# Editing an antibody against a DUF3842 family protein

The target is a DUF3842 family protein from Sporolactobacillus.

Target sequence: MKIAVMDGQGAGLGQTLIKKMRQNLPGDWIIIALGTNTCGTSKMVRSGATIGMSGEKAFCAFCRREAIDCIIAPIGILQPGSIHGEITESMTHAFTQLSCKKYILPVHHPKLLIPCTADIPIKQFIDDIITDLKKVCS

Starting Fv, with heavy chain (HC) and light chain (LC) each numbered sequentially: VH: EVQLVESGGGLVQPGGSLRLSCAASGFTISRHIMTWVRQAPGKGLEWIGYIITSLDDTYYASWAKSRSTISRDTSKNTVYLQMGSLRAEDMAVYYCARSSFRGPLAISAWGQGTTVTVSS VL: AIRMTQSPSSFSASTGDRVTITCQASESIDDDLSWYQQKPGKAPKLLIYYASKLESGVPSRFSGSGSGTDFTLTISSLQPEDFATYYCAQDNIDGDDEIVFGGGTKVEIK

Predicted complex (target, then binder):
């Protein structure tokens, strides 16, 4: 299995997700950390990602060149200007052109609101993704 | 056959410096966290720092930060430790190690160590 | 930095004994703890990661337990090759990005 995890800023969400993946999924799975900056990307690698790639250029090149089984990203990837301006039009386009399964974490976003998700702890979304990934393995 | 071979140890003078090398074989360092750990005679293990080689991003123990540099040369599949302002308490065996993909605490491969002796 | 208190510092045991070694963190570290074995003149060897997960090739007589601040390494039936020094280690959860080893526990032949 080859899974990409995208996150912005300090990558706290990506860090938590990757740690839970390493605790609960087969250890030979390849996890690629796609951060918007070196600091956040490093945190994801420290949490167990196989390799880290940082920035818009690396993200867009990765999406064009690599075949992956799925990608996990915060909802802000769907709208340019999100995550304090870190998400560009090129990143959103490259993400949407991926043909793989996409898991969208419905974390707080000022303009992209998914009803019935505001009161759900982030841990529950992460646990649900891991549970679904276990089914794909079996 | 993952191997890590440290070199560059020996006798140094107080106030001097060291430059240690860690040559890796059986894997590519660019995909790993590479770690330096030391052990003074009769003492426990002490973490010095590590490098996330793919990002060229380094982390150090607070005591080592001001006088240590960890670097890499991916063309030689080698990591380095430079440390200045050496003192008697820096006398130790210095280990190079590789972390598994389970994170920095899963240090699964270790070299044999190289000994640094500090005396005038 | 988080302090790691490892106990006992040493003890004597016989082959076949059940051995228990403890490690206590000054703050919660969830399950971010590893156990290492070191024999004299040798590099350390990883035994346990994430507090309880056994590294590949490590005998099943080794087990780890605990979370938060209190952690235990157990050897269910001590073998001659298990006489060594054991270290716990944690990654600093408070964000100063330091790895900290415990002081070590020496298991000696009685």
């Amino acid at each position: 299995m080859k899974i990409a995890v995208m996150d912005g800023q300090g990558a706290g969400l990506g860090q938590t997700l990757i740690k839970k993946m390493r605790q609960n999924l087969p250890g030979d799975w390849i996890i690629i950390a796609l951060g918007t900056n070196t600091c956040g990307t490093s945190k994801m690698v420290r949490s167990g990602a196989t390799i880290g790639m940082s920035g818009e250029k690396a993200f867009c090149a990765f999406c064009r060149r690599e075949a992956i089984d799925c990608i996990i990203a915060p909802i802000g990837i769907l709208q340019p200007g999100s995550i304090h301006g870190e998400i560009t039009e090129s990143m959103t386009h490259a993400f949407t052109q991926l043909s793989c399964k996409k898991y969208i974490l419905p974390v707080h976003h000022p303009k992209l609101l998914i009803p019935c998700t505001a009161d759900i702890p982030i841990k529950q979304f992460i646990d649900d993704i891991i549970t679904d990934l276990k089914k794909v393995c079996s | 056959e993952v191997q890590l071979v440290e070199s560059g140890g020996g006798l140094v003078q107080p106030g001097g410096s060291l430059r240690l090398s860690c040559a890796a074989s059986g894997f590519t360092i660019s995909r790993h966290i590479m770690t330096w750990v030391r052990q003074a005679p009769g003492k426990g293990l002490e973490w010095i720092g590590y490098i996330i080689t793919s990002l060229d991003d380094t982390y150090y123990a607070s005591w080592a930060k001001s006088r240590s540099t960890i670097s890499r040369d991916t063309s030689k599949n080698t990591v380095y430790l430079q440390m200045g302002s050496l003192r008697a308490e820096d006398m130790a065996v210095y280990y190079c190690a590789r972390s598994s993909f389970r994170g920095p605490l899963a240090i699964s491969a270790w070299g044999q160590g190289t000994t640094v002796t500090v005396s005038s | 930095a988080i302090r790691m208190t490892q106990s006992p510092s040493s003890f004597s045991a016989s082959t076949g004994d059940r051995v228990t070694i403890t490690c206590q963190a000054s703050e919660s570290i969830d399950d971010d703890l590893s156990w290492y074995q070191q024999k004299p003149g040798k590099a350390p060897k990883l035994l346990i990661y994430y507090a309880s997960k056994l590294e590949s090739g490590v005998p099943s007589r080794f087990s780890g337990s605990g979370s938060g601040t209190d952690f235990t390494l157990t050897i269910s039936s001590l073998q001659p090759e298990d006489f060594a020094t054991y270290y716990c280690a944690q990654d600093n959860i408070d964000g100063d990005d330091e790895i900290v080893f415990g002081g070590g526990t020496k298991v000696e032949i009685k």

All structures and binding outcomes described here are computed predictions, not measurements.

## The heavy-chain loops around target T50

The first variant carries HC F101H, in CDR-H3, and is predicted to improve binding. Like phenylalanine, histidine rests against target T50 and hydrogen-bonds through its backbone to target R22, but it also packs against R22. A smaller, more polar ring plausibly suits a site between an arginine and a threonine. This variant becomes the working design.

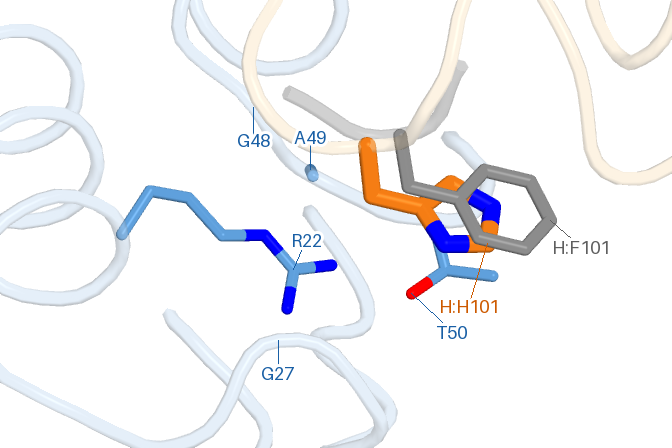
HC F101H near target R22 and T50, with the old side chain gray, the new one orange and target residues blue. Only one of the repeated predictions is pictured each time, with dashes for its possible hydrogen bonds; the text counts only contacts that most of the models share.

Combining HC R31N in CDR-H1 with HC S54E in CDR-H2 gives a far poorer predicted binder. Beforehand, HC R31 lies against target T50 and I51, while HC S54 touches target I51 and hydrogen-bonds to the backbone of target G52. Afterward, the antibody cannot be placed reliably, so its new contacts are unknown. Neither edit is kept.

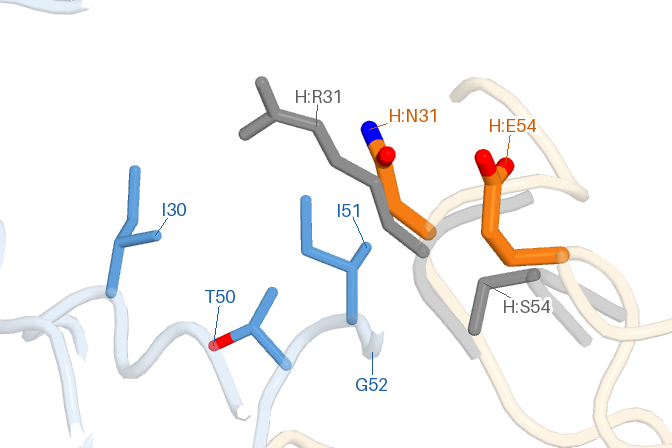
HC R31N and HC S54E beside target T50, I51 and G52.

HC R31N alone leaves predicted binding about the same and is not adopted. The shorter asparagine only grazes target T50 and I51, so the arginine's packing appears dispensable. This points to HC S54E as the likely problem in the preceding pair: a longer, charged glutamate may not fit where serine meets the target backbone.

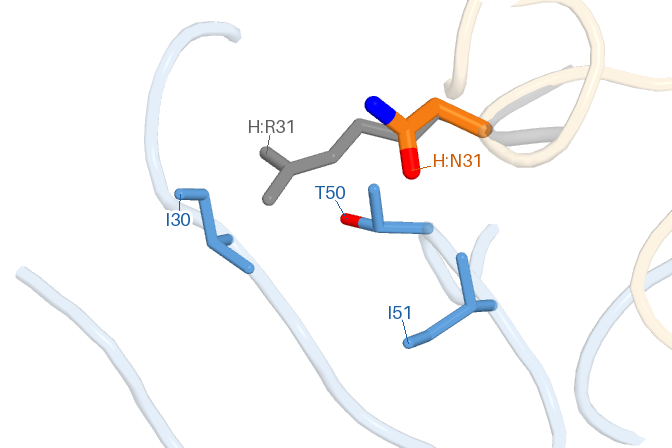
HC R31N with target I30, T50 and I51.

## The helices bearing target R22, Q23 and R46

LC K53R and LC I93S together come out ahead in the prediction. In CDR-L2, arginine packs against target Q23, which lysine only brushed, although LC Y50 loses its contact there. In CDR-L3, serine gives up the contact with target R46 that isoleucine acquired in the HC F101H variant. Arginine's broad, flat tip may suit the glutamine, but the edits are not tested separately. Both enter the working design.

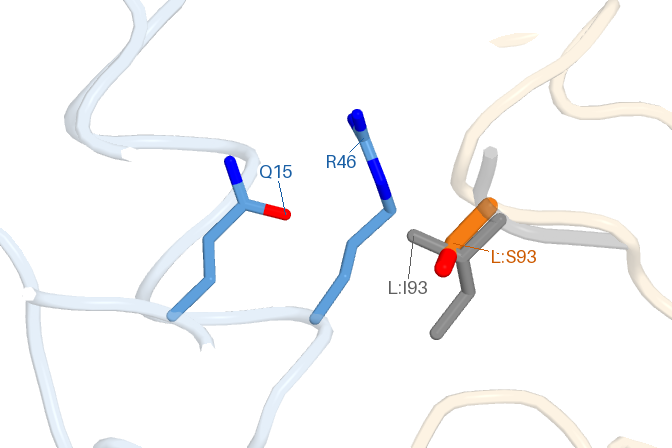
LC I93S with target Q15 and R46.

HC I33V, in CDR-H1, is expected to reduce affinity sharply. Isoleucine sits against target V45 and R46, whereas valine, one carbon smaller, scarcely reaches V45. Packing is also lost between HC R31 and target T50, HC Y50 and target R46, and HC H101 and target R22. New hydrogen bonds from HC Y50 and HC H101 do not compensate, suggesting that a close nonpolar fit here seats the surrounding loops. Isoleucine stays.

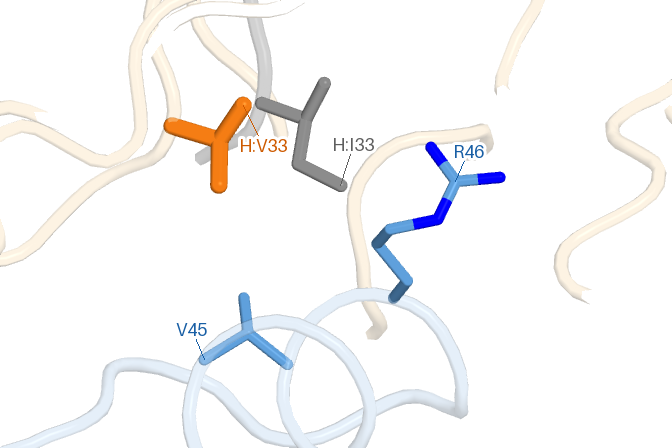
HC I33V beside target V45 and R46.

For the CDR-H3 pair HC S99P and HC R102H, the predicted effect is positive. At position 102, a hydrogen bond to the backbone of target R22 gives way to packing against that residue. Position 99 has no lasting target contact in either form. A mostly neutral histidine may be a more comfortable neighbor for R22, and proline may stiffen the loop, but their shares cannot be separated. Both are carried forward.

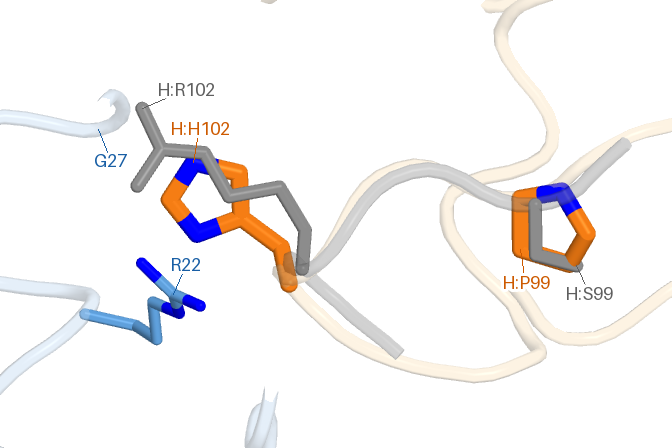
HC R102H and HC S99P with target R22 and G27.

## The surface from target R46 to I51

On this updated working design, HC R31N again comes out level in the prediction. Asparagine touches target T50 but not I51, and HC L55 picks up a contact with target M53. The exchange brings no clear benefit, so arginine remains.

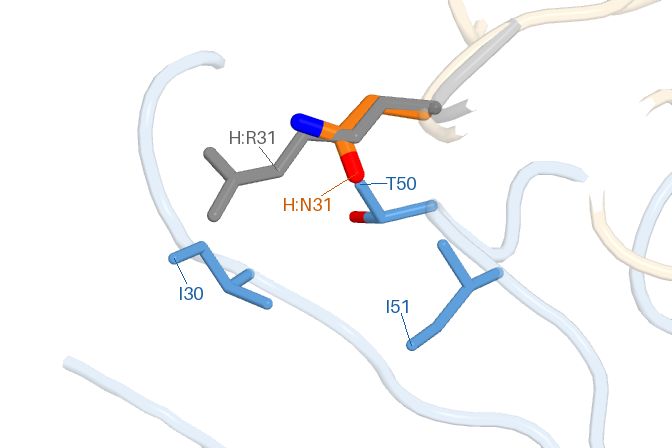
HC R31N near target T50 and I51.

Pairing HC R31N with LC I99V also has little predicted effect. Asparagine again retains only the contact with target T50, and HC I52 loses its packing on target R46. LC position 99, in CDR-L3, does not consistently reach the target with either side chain. Neither edit is retained.

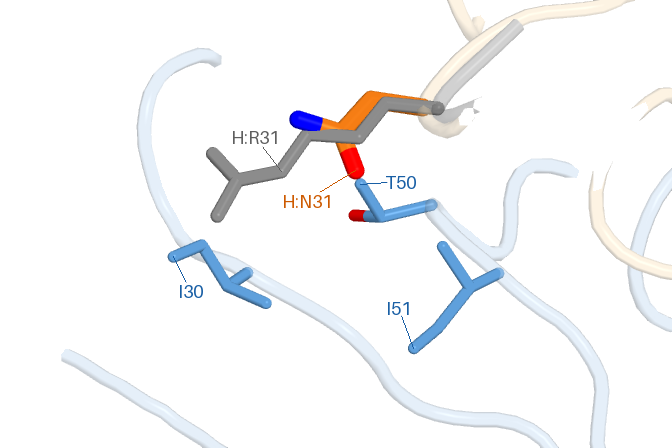
HC R31N alongside target I30, T50 and I51.

HC Y59D with HC P104E is predicted to impair binding severely. The tyrosine in CDR-H2 and the proline in CDR-H3 both press against target R46. Aspartate loses that contact and glutamate only skims the arginine, while HC D57 gains a contact with target T38. Acids might seem natural partners for R46, yet neither forms a salt bridge with it. Arginine also offers a flat face and a hydrocarbon stem, which the original rings probably serve better. The pair is discarded.

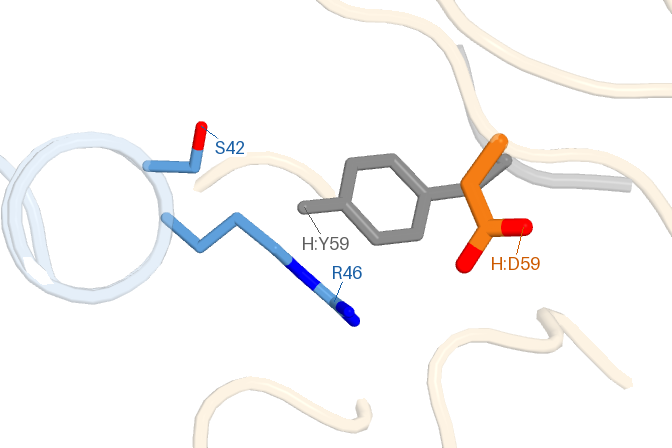
HC Y59D with target S42 and R46.

The variant with HC R31Y and HC H101R comes out behind in the prediction. Tyrosine contacts target I51 but no longer T50. Arginine at HC 101 still touches target R22 and T50, but loses G48 and brings its positive charge close to R22. Repulsion is a reasonable explanation, though the tyrosine may contribute. The working design is unchanged.

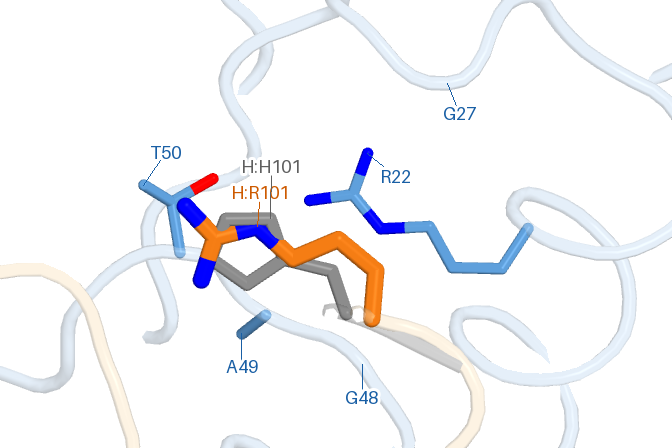
HC H101R near target R22, G48 and T50.

HC Y59L plus HC H101S makes a much poorer predicted binder. Leucine fails to maintain the tyrosine's contact with target R46, and serine reaches target R22 but not G48 or T50. HC I33 also loses its packing on R46, and a new salt bridge from HC D57 to that arginine does not rescue the variant. Removing either ring could account for the decline, and both stay in the working design.

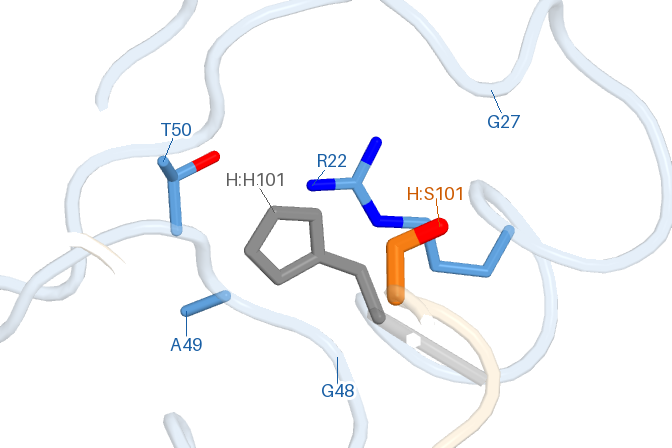
HC H101S with target R22, G48 and T50.

## Loop positions at the margin of the interface

HC L105A, in CDR-H3, is expected to enhance affinity. Neither leucine nor alanine makes a persistent target contact, and elsewhere HC I52 loses its packing on target R46, so the contacts do not explain the gain. The smaller side chain may let the loop settle differently. Alanine joins the working design.

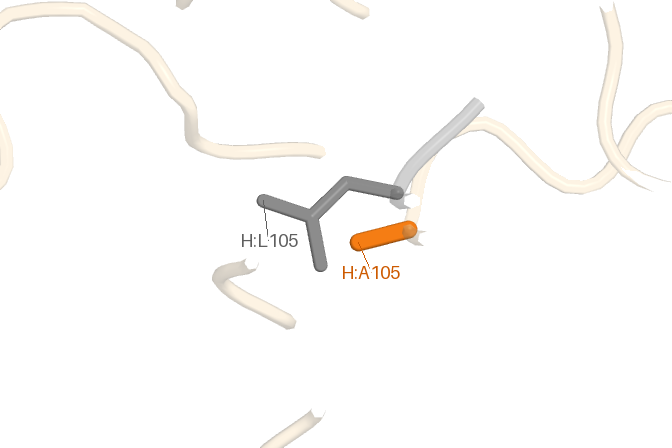
The site of HC L105A.

For HC H32Q, in CDR-H1, the predicted effect is strongly negative. Both side chains make only glancing contact with target T50, which leaves the decline unexplained. Histidine may support the shape of its own loop, and it is retained.

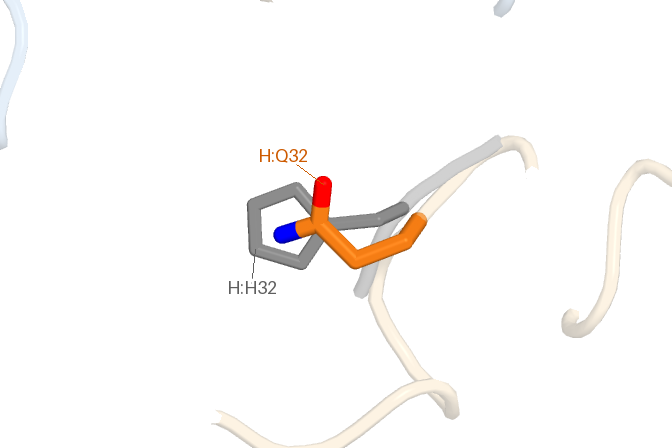
The site of HC H32Q.

## CDR-H2 beside target G52

HC S54P with HC L55Y comes out far behind in the prediction. In the working design, the serine touches target I51 and hydrogen-bonds to the G52 backbone, while the leucine fits against target T41, S42 and G52. The variant yields no dependable bound arrangement. Proline cannot donate a hydrogen bond and tyrosine is bulkier than leucine, so either might disturb this close approach. Both edits are dropped.

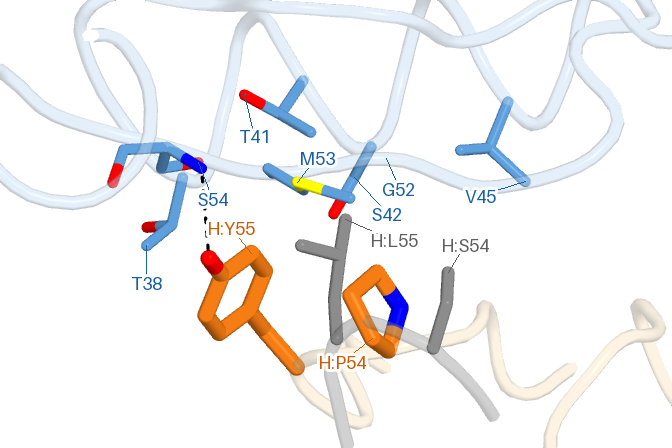
HC L55Y and HC S54P near target T41, S42 and G52.

## The interface as a whole

The best design overall carries HC S99P, F101H, R102H and L105A, together with LC K53R and I93S. It is a far better predicted binder than the starting Fv, and its interface is modelled with confidence.

Final sequence: VH: EVQLVESGGGLVQPGGSLRLSCAASGFTISRHIMTWVRQAPGKGLEWIGYIITSLDDTYYASWAKSRSTISRDTSKNTVYLQMGSLRAEDMAVYYCARPSHHGPAAISAWGQGTTVTVSS VL: AIRMTQSPSSFSASTGDRVTITCQASESIDDDLSWYQQKPGKAPKLLIYYASRLESGVPSRFSGSGSGTDFTLTISSLQPEDFATYYCAQDNSDGDDEIVFGGGTKVEIK

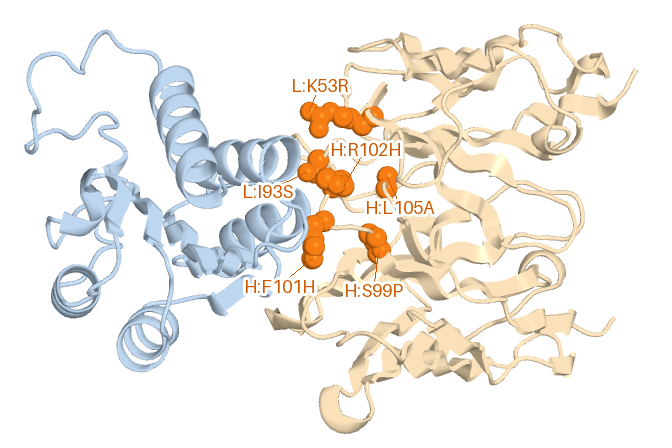
The final complex, with the target pale blue, the binder pale orange and side chains that differ from the start as orange spheres.

Around target V45 and R46, the predictions favor nonpolar and ring-shaped side chains: HC I33, Y50, Y59 and P104, with LC D97 supplying a salt bridge to R46. Beside target S42 and G52, they favor keeping the small hydrogen-bonding HC S54, the aliphatic HC I52 and L55, and the polar HC D57.

Near target R22, the preferred designs place histidines at HC 101 and 102. LC R53 engages target Q23, while the unedited acids LC D31 and D32 pair with target K19. HC 31 tolerates asparagine. Despite little or no target contact, alanine is favored at HC 105 and histidine at HC 32.

The predictions argue most directly against shortening HC I33 or replacing HC H32 with glutamine. Paired edits also caution against removing the rings around target R46, placing arginine at HC 101 beside target R22, and introducing charge, proline or extra bulk at HC 54 and 55.